# Side-chain changes in a minibinder for a DUF4265 domain

The target is a DUF4265 domain-containing protein from Burkholderiales.

Target sequence: MDRLSRVWPSMRNPSVGEPESSRRILFCPTGWSCWGIYGVSKGDVVATRHDDGELRAVAVVQRGGHSTLRVFAEASDFRQSILQRLSELGASCGITKGLSLFTADIPPEVDFAAIDAYLDSISDGEDIAYEDACLQHNGVGDDRRRECEAMATVPLRLH

Starting binder: RRFSEKKLILFNFMYKLQVMVASNSVKKEEELREEFRELLKNLKSPSFLRQLKNFIEDLLAESKNPEIREMLEEMIKMLEEAEARAKEEREAQ

Here is the predicted structure of the unmutated complex.
């Protein structure tokens, strides 16, 4: 799959305004919060560029220490219990109405391993599944981190 | 941890559609129509077909651009037909 065909959140209305050259990623209540950006988490500062009438993140300038997981839960009842449990573990979830896909934002002070173990324990890969969007916490194996970074669509350096 | 390729293709398409509606831009309409047709060739789960239809119905409710609305309406019709076909195939087993 082409790196450019990966999911890009819209930067059209960031909750923290201009300047055009750099923007802090905030948890936005519209659309992009459930999609995430591979290789970018809440609290990161990204360089942006207008491209094809859209605002694109082109590089991460500063890391905020958050990790992001994307979670799929088909059944509404399971999804609600997962959201509650993730909140109890310290994650903040981003939901889009009508979707079984959501994001879990994991602040740097939160125990990533506990969240990872919980999600692993309930996942079957079909009705409940999760994936790494951005891993900034310590203690993640090298292969897993490398695979996550290979999915990133934002260059890690400035243009 | 990684979603299956089916999920990745589906969610990537859904995101692109949402971006198109939010940006109110038809620049990539033909590209998205082609991606949708390819997606439908391999999307056989009634559950995923229903989920995609519901998502597109929500986008249609938000969109004001007639060209985008027409595209979304066509996609919804194709999904209804695909869902009906998928259900018939499962019941025939």

Every structure and outcome here is a computed prediction, with no binding measurements behind it.

## 1. F3Q/L8Q/Y15N

F3Q/L8Q/Y15N is expected to hurt badly. In the parent, here the starting binder, loop residue F3 nestles among target R70, V71, F72, L101 and A129–E131. On helix 1, Y15 rests against target W8, P9 and W35, while L8 only grazes the target. The candidate cannot be placed reliably. Trading two aromatic rings for polar amides probably removes too much hydrophobic surface.

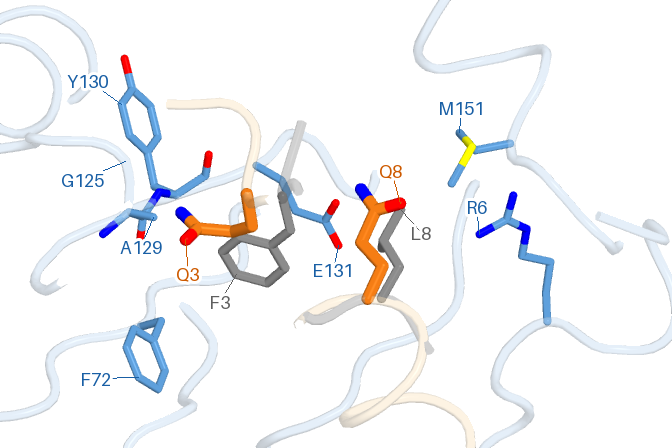
F3Q and L8Q laid onto the parent's pose near target F72, Y130 and E131, with old side chains gray, new ones orange and target residues blue. Each close-up shows one of several predicted models, with close polar atoms joined by dashes; some don't hold up in repeat predictions, and the text doesn't count them.

## 2. R1Q/F11Y

A large setback is expected from R1Q/F11Y. Binder R1 forms a salt bridge with target D120 and hydrogen bonds with Y130 and D132, while F11 lies against target F72 and L101. No dependable pose emerges. Glutamine cannot keep the salt bridge, though the added hydroxyl at 11 could also contribute.

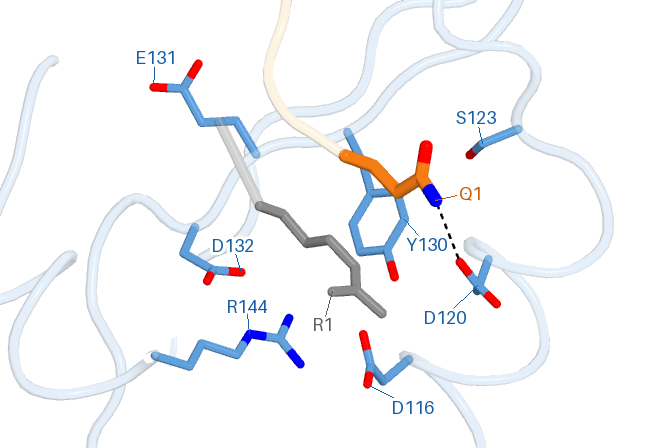
R1Q near target D120, Y130 and D132.

## 3. F11Y/Y15H

F11Y/Y15H is also expected to hurt a great deal. Binder Y11 keeps target F72 and L101 and adds W35. H15 hydrogen-bonds to the target W35 backbone but leaves W8 and P9, and in the shifted pose binder M14 loses W35. The new polar contacts apparently do not repay the lost packing.

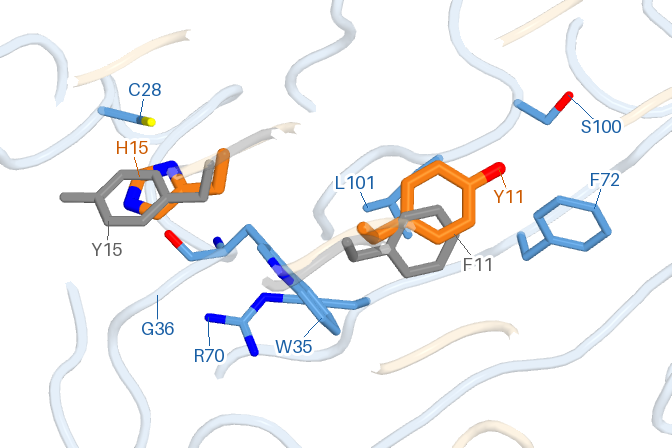
Y15H and F11Y near target W35, G36, F72 and L101.

## 4. R2D/L8R/N12A

The expected cost of R2D/L8R/N12A is large. Binder R2 had paired with target E131 and touched M151, whereas D2 makes only a backbone bond to Y130. R8 takes over the E131 salt bridge, and position 12 stays unengaged. The pose moves, and binder R1 and F3 lose backbone bonds to target D132 and E131. Aspartate beside this acidic strand plausibly unsettles the N-terminal loop.

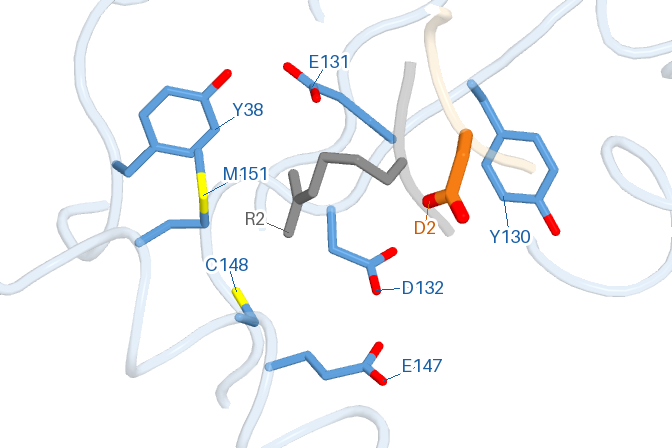
R2D near target Y130, E131, D132 and M151.

## 5. S4N/K7I

S4N/K7I is expected to help, and this candidate becomes the parent. Binder S4 had no consistent contact, but N4 hydrogen-bonds to target E126 and the G125 backbone. I7 gives up lysine's salt bridge to E126 while staying against target F72, a suitable neighbor for a hydrophobic side chain.

The pose adjusts so that binder F3, L8 and N12 reach target W35, although M14 leaves it. Either change, or both, could explain the gain.

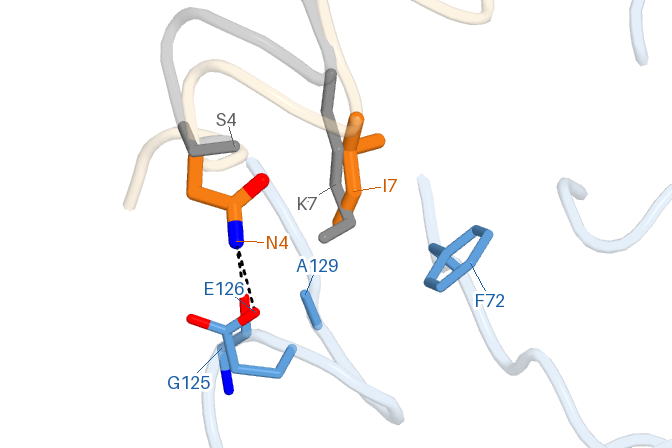
K7I and S4N near target F72, G125 and E126.

## 6. R1Y/Q51L

R1Y/Q51L is expected to hurt severely. Tyrosine cannot replace the charge that binder R1 offers target D120. On helix 3, Q51 had touched target L99 and hydrogen-bonded to S100, and leucine's side chain cannot form such bonds. With polar groups altered at both sites, the pose becomes uncertain.

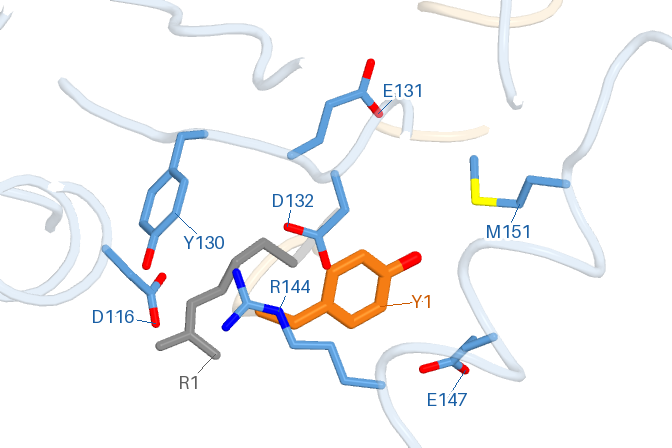
R1Y near target Y130, D132 and R144.

## 7. F11Y/M14L/K28Y

F11Y/M14L/K28Y is expected to make little difference, so the parent stays. Binder Y11 trades the ring contacts with target W32, F72 and L101 for hydrogen bonds to R70 and the W35 and G36 backbone. L14 touches target W32 as methionine did, and position 28 remains unengaged. As the pose shifts, binder L10 covers target F72 and L101, while F3, L8 and N12 lose W35. The gains and losses seem to cancel.

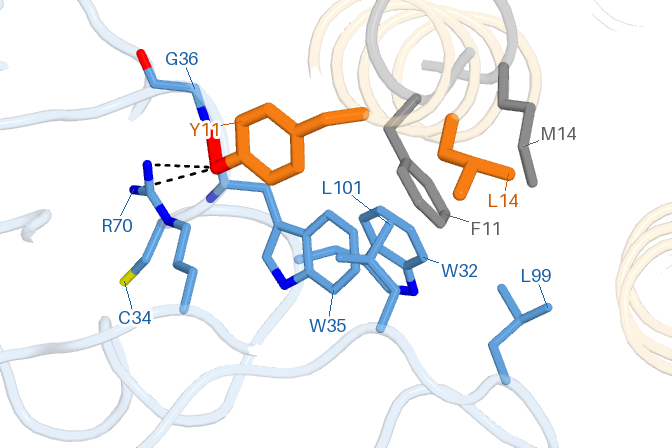
F11Y and M14L near target W32, W35, G36 and R70.

## 8. A22F/F55W

With A22F/F55W, the changes are expected to hurt. Binder F22 reaches target R6 and W8, which alanine did not, and the larger ring at 55 on helix 3 moves from target W32 to L99. Meanwhile binder F11 loses target F72, and L8 and N12 lose W35. Extra bulk at the edges may disturb the central packing.

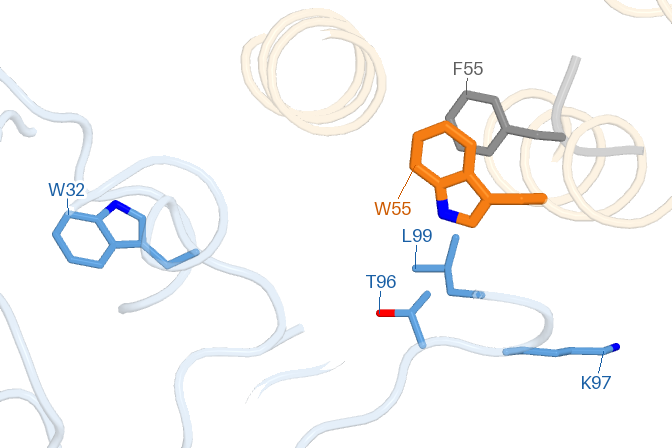
F55W near target W32 and L99.

## 9. F11Y/F55L

F11Y/F55L is expected to hurt. Binder Y11 keeps target W35, F72 and L101 and exchanges W32 for L99. L55 has no lasting contact where phenylalanine met target W32, perhaps because it is too short. The pose also shifts, taking binder F3, L8 and N12 off target W35.

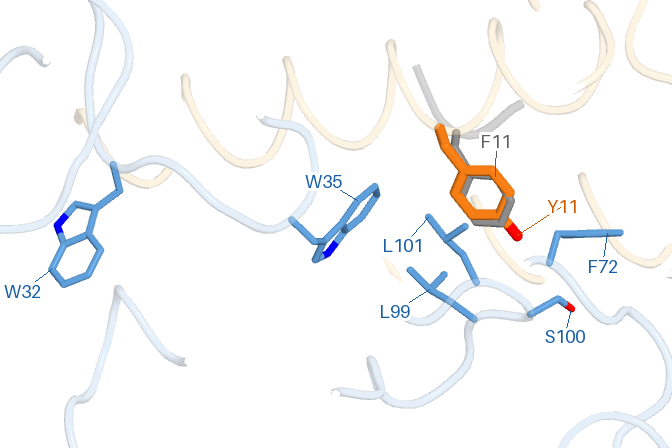
F11Y near target W35, F72, L99 and L101.

## 10. I7N/Y15W/V19T

A steep decline is expected for I7N/Y15W/V19T. Binder I7 had leaned on target F72, and Y15 on target R6, W32 and W35, while V19 had no regular partner. The candidate has no convincing pose. Asparagine may be too polar beside F72, or tryptophan too bulky at 15.

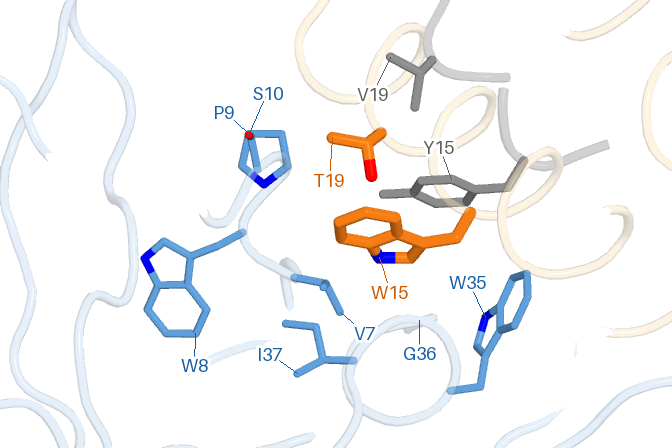
Y15W and V19T near target W8, P9, W35 and G36.

## 11. R2L/I7Y/F55D

R2L/I7Y/F55D is expected to hurt considerably. The parent's R2, I7 and F55 touch target M151, F72 and W32, respectively, but the candidate's placement is unresolved. It loses a positive charge near an acidic strand, adds bulk beside F72 and replaces a packing ring with a carboxylate. Any of these could be responsible.

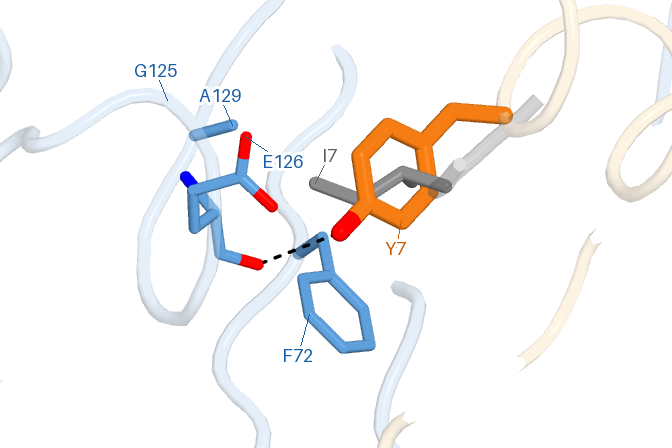
I7Y near target F72, E126 and A129.

## 12. F11M/N12W

The pair F11M/N12W is expected to hurt. Binder M11 keeps target W35 and L101 but loses W32 and F72. W12 rests on target G36 in place of asparagine's hydrogen bond to W35. A flexible methionine probably fills this aromatic patch less well than a ring, though its effect is not isolated.

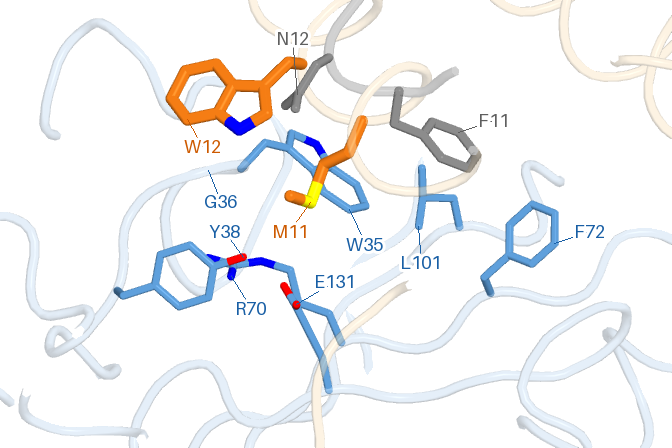
F11M and N12W near target W35, G36, F72 and L101.

## 13. F11Y/K53R

F11Y/K53R is likewise expected to hurt. Binder Y11 retains phenylalanine's partners and adds a hydrogen bond to the target S100 backbone. Neither lysine nor arginine at binder position 53 engages the target. The contacts do not explain this result.

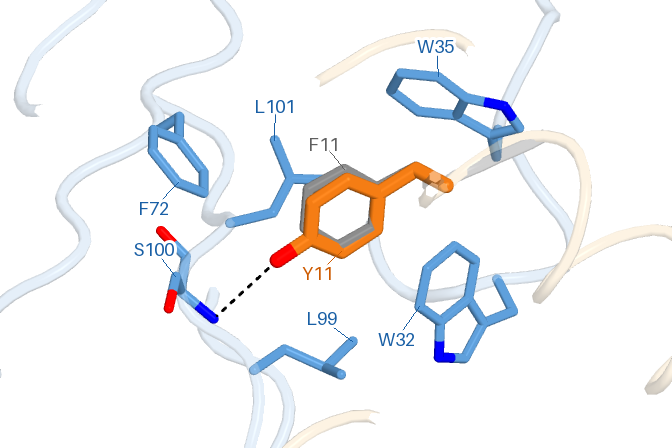
F11Y near target W35, F72, S100 and L101.

## 14. R1S/F11V/Y15F

R1S/F11V/Y15F is expected to do major harm. Serine lacks the reach and charge of binder R1 toward target D120, and valine offers less surface than F11 did to target W32, W35, F72 and L101. F15 keeps a ring but drops the hydroxyl. No trustworthy pose results, plausibly because separate anchors are weakened together.

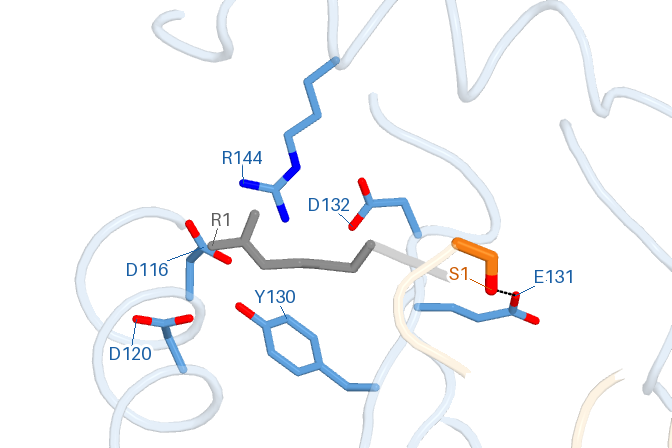
R1S near target D120, Y130 and D132.

## 15. Q18R/F55S

Q18R/F55S is expected to hurt sharply. Binder R18 lies against target W32 instead of hydrogen-bonding to it as glutamine did. S55 leaves W32 and only brushes target G98 and L99. Binder L10 and F11 gain target L99, but this apparently cannot offset the lost ring and hydrogen bond.

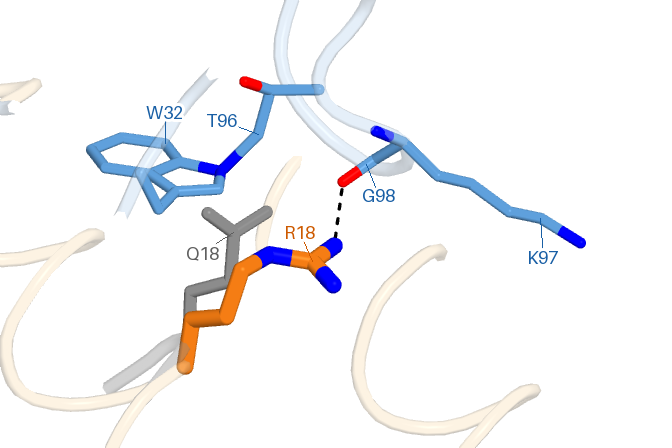
Q18R near target W32 and G98, with the parent laid onto the new pose.

## 16. F11Y/F48L/Q51E

F11Y/F48L/Q51E is expected to help, and all three changes pass into the new parent. Binder Y11 keeps target W35, F72 and L101 but leaves W32. On helix 3, the smaller L48 still meets target F72 and E74. E51 preserves the hydrogen bonds to target S100 and spreads along G98–S100.

In the shifted pose, binder Y15 reaches target G36, S23 reaches E54, and K27 forms a salt bridge with D52, while binder F3, L8 and N12 lose W35. Since F11Y also appears in poorer candidates, the benefit may depend on the helix 3 changes.

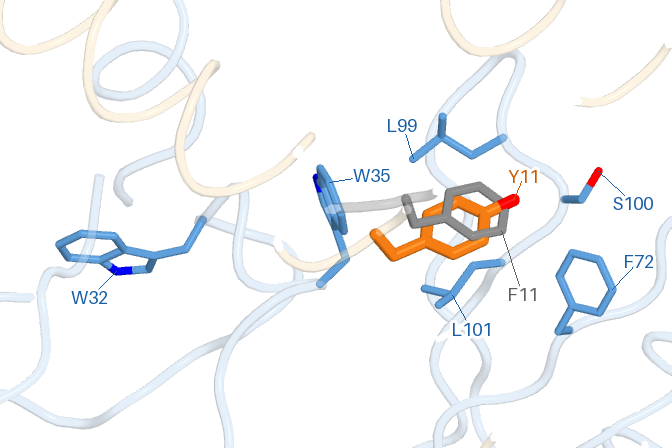
F11Y near target W35, F72 and L101.

## 17. R1Y/L8M/D58I

R1Y/L8M/D58I is expected to hurt substantially. Binder Y1 lies against target D120, Y130 and R144 but loses arginine's salt bridge and hydrogen bonds, and F3 loses its backbone bond to target E131. Position 8 remains marginal and position 58 unengaged, making R1Y the likeliest cause.

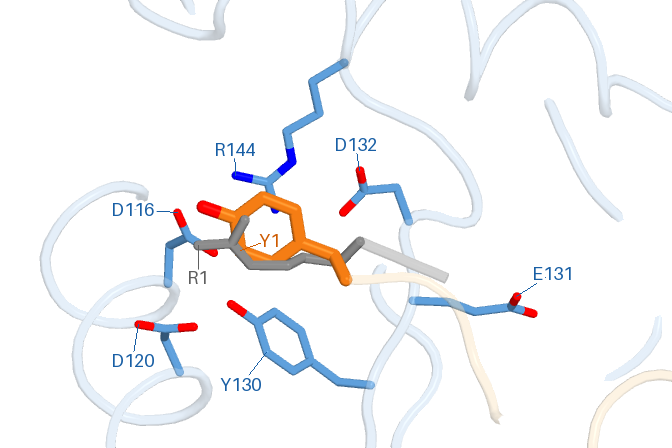
R1Y near target D120, Y130 and R144.

## 18. I7W/L59E

For I7W/L59E, the expected loss is large. Binder W7 extends beyond target F72 to E126 and A129, but the pose moves. Binder N4 loses target G125, Y15 loses G36, and S23 loses E54. The indole may be too big for this spot. Position 59 has no steady target contact either way, though glutamate could disturb the binder's own fold.

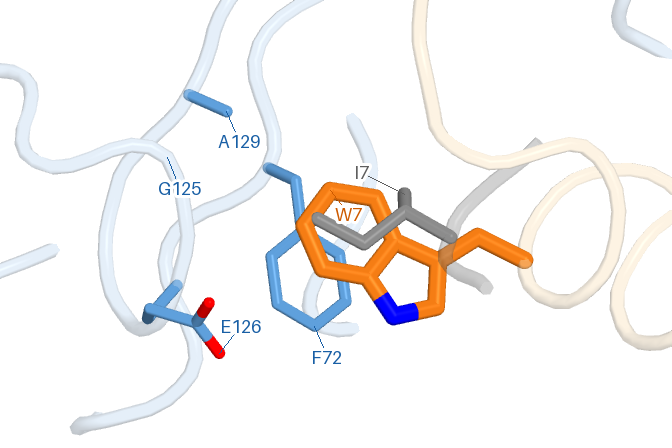
I7W near target F72, E126 and A129.

## What this target wants from a binder

The best design is candidate 16, which carries S4N/K7I/F11Y/F48L/Q51E and is predicted to be far better than the start, with a confidently modelled interface.

Final binder: RRFNEKILILYNFMYKLQVMVASNSVKKEEELREEFRELLKNLKSPSLLRELKNFIEDLLAESKNPEIREMLEEMIKMLEEAEARAKEEREAQ

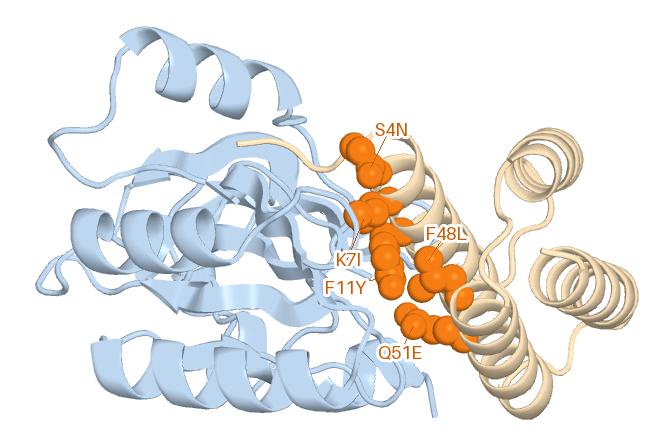
The final complex, with the target pale blue, the binder pale orange and side chains that differ from the start as orange spheres.

Changes always came in groups, so preferences at single positions are inferences. The predictions favor an N-terminal loop lying along target Y130–D132. Binder R1 supplies a long, positive side chain for target D120, and F3 an aromatic ring among target R70, F72 and L101. Every candidate replacing R1, R2 or F3 fares much worse. Binder N4 adds a hydrogen bond to the target G125 backbone.

On helix 1, they favor a compact hydrophobic isoleucine at 7 against target F72, an aromatic at 11 among W35, F72 and L101, and tyrosine at 15 along S33–I37. Whether tyrosine suits position 11 seems to depend on the accompanying changes. Binder M14 also covers target W35, while S23 and K27 provide polar partners for target E54 and D52.

On helix 3, they favor a hydrophobic residue at 48 beside target F72, a hydrogen-bonding side chain at 51 for S100, and phenylalanine at 55, which ends up against W35. Binder S45 and S47 hydrogen-bond to target E74.

The predictions argue against removing the N-terminal positive charges, placing asparagine or a large ring at 7, shrinking the side chain at 11, or replacing Y15 or F55. New contacts offer little when they come at the expense of these anchors.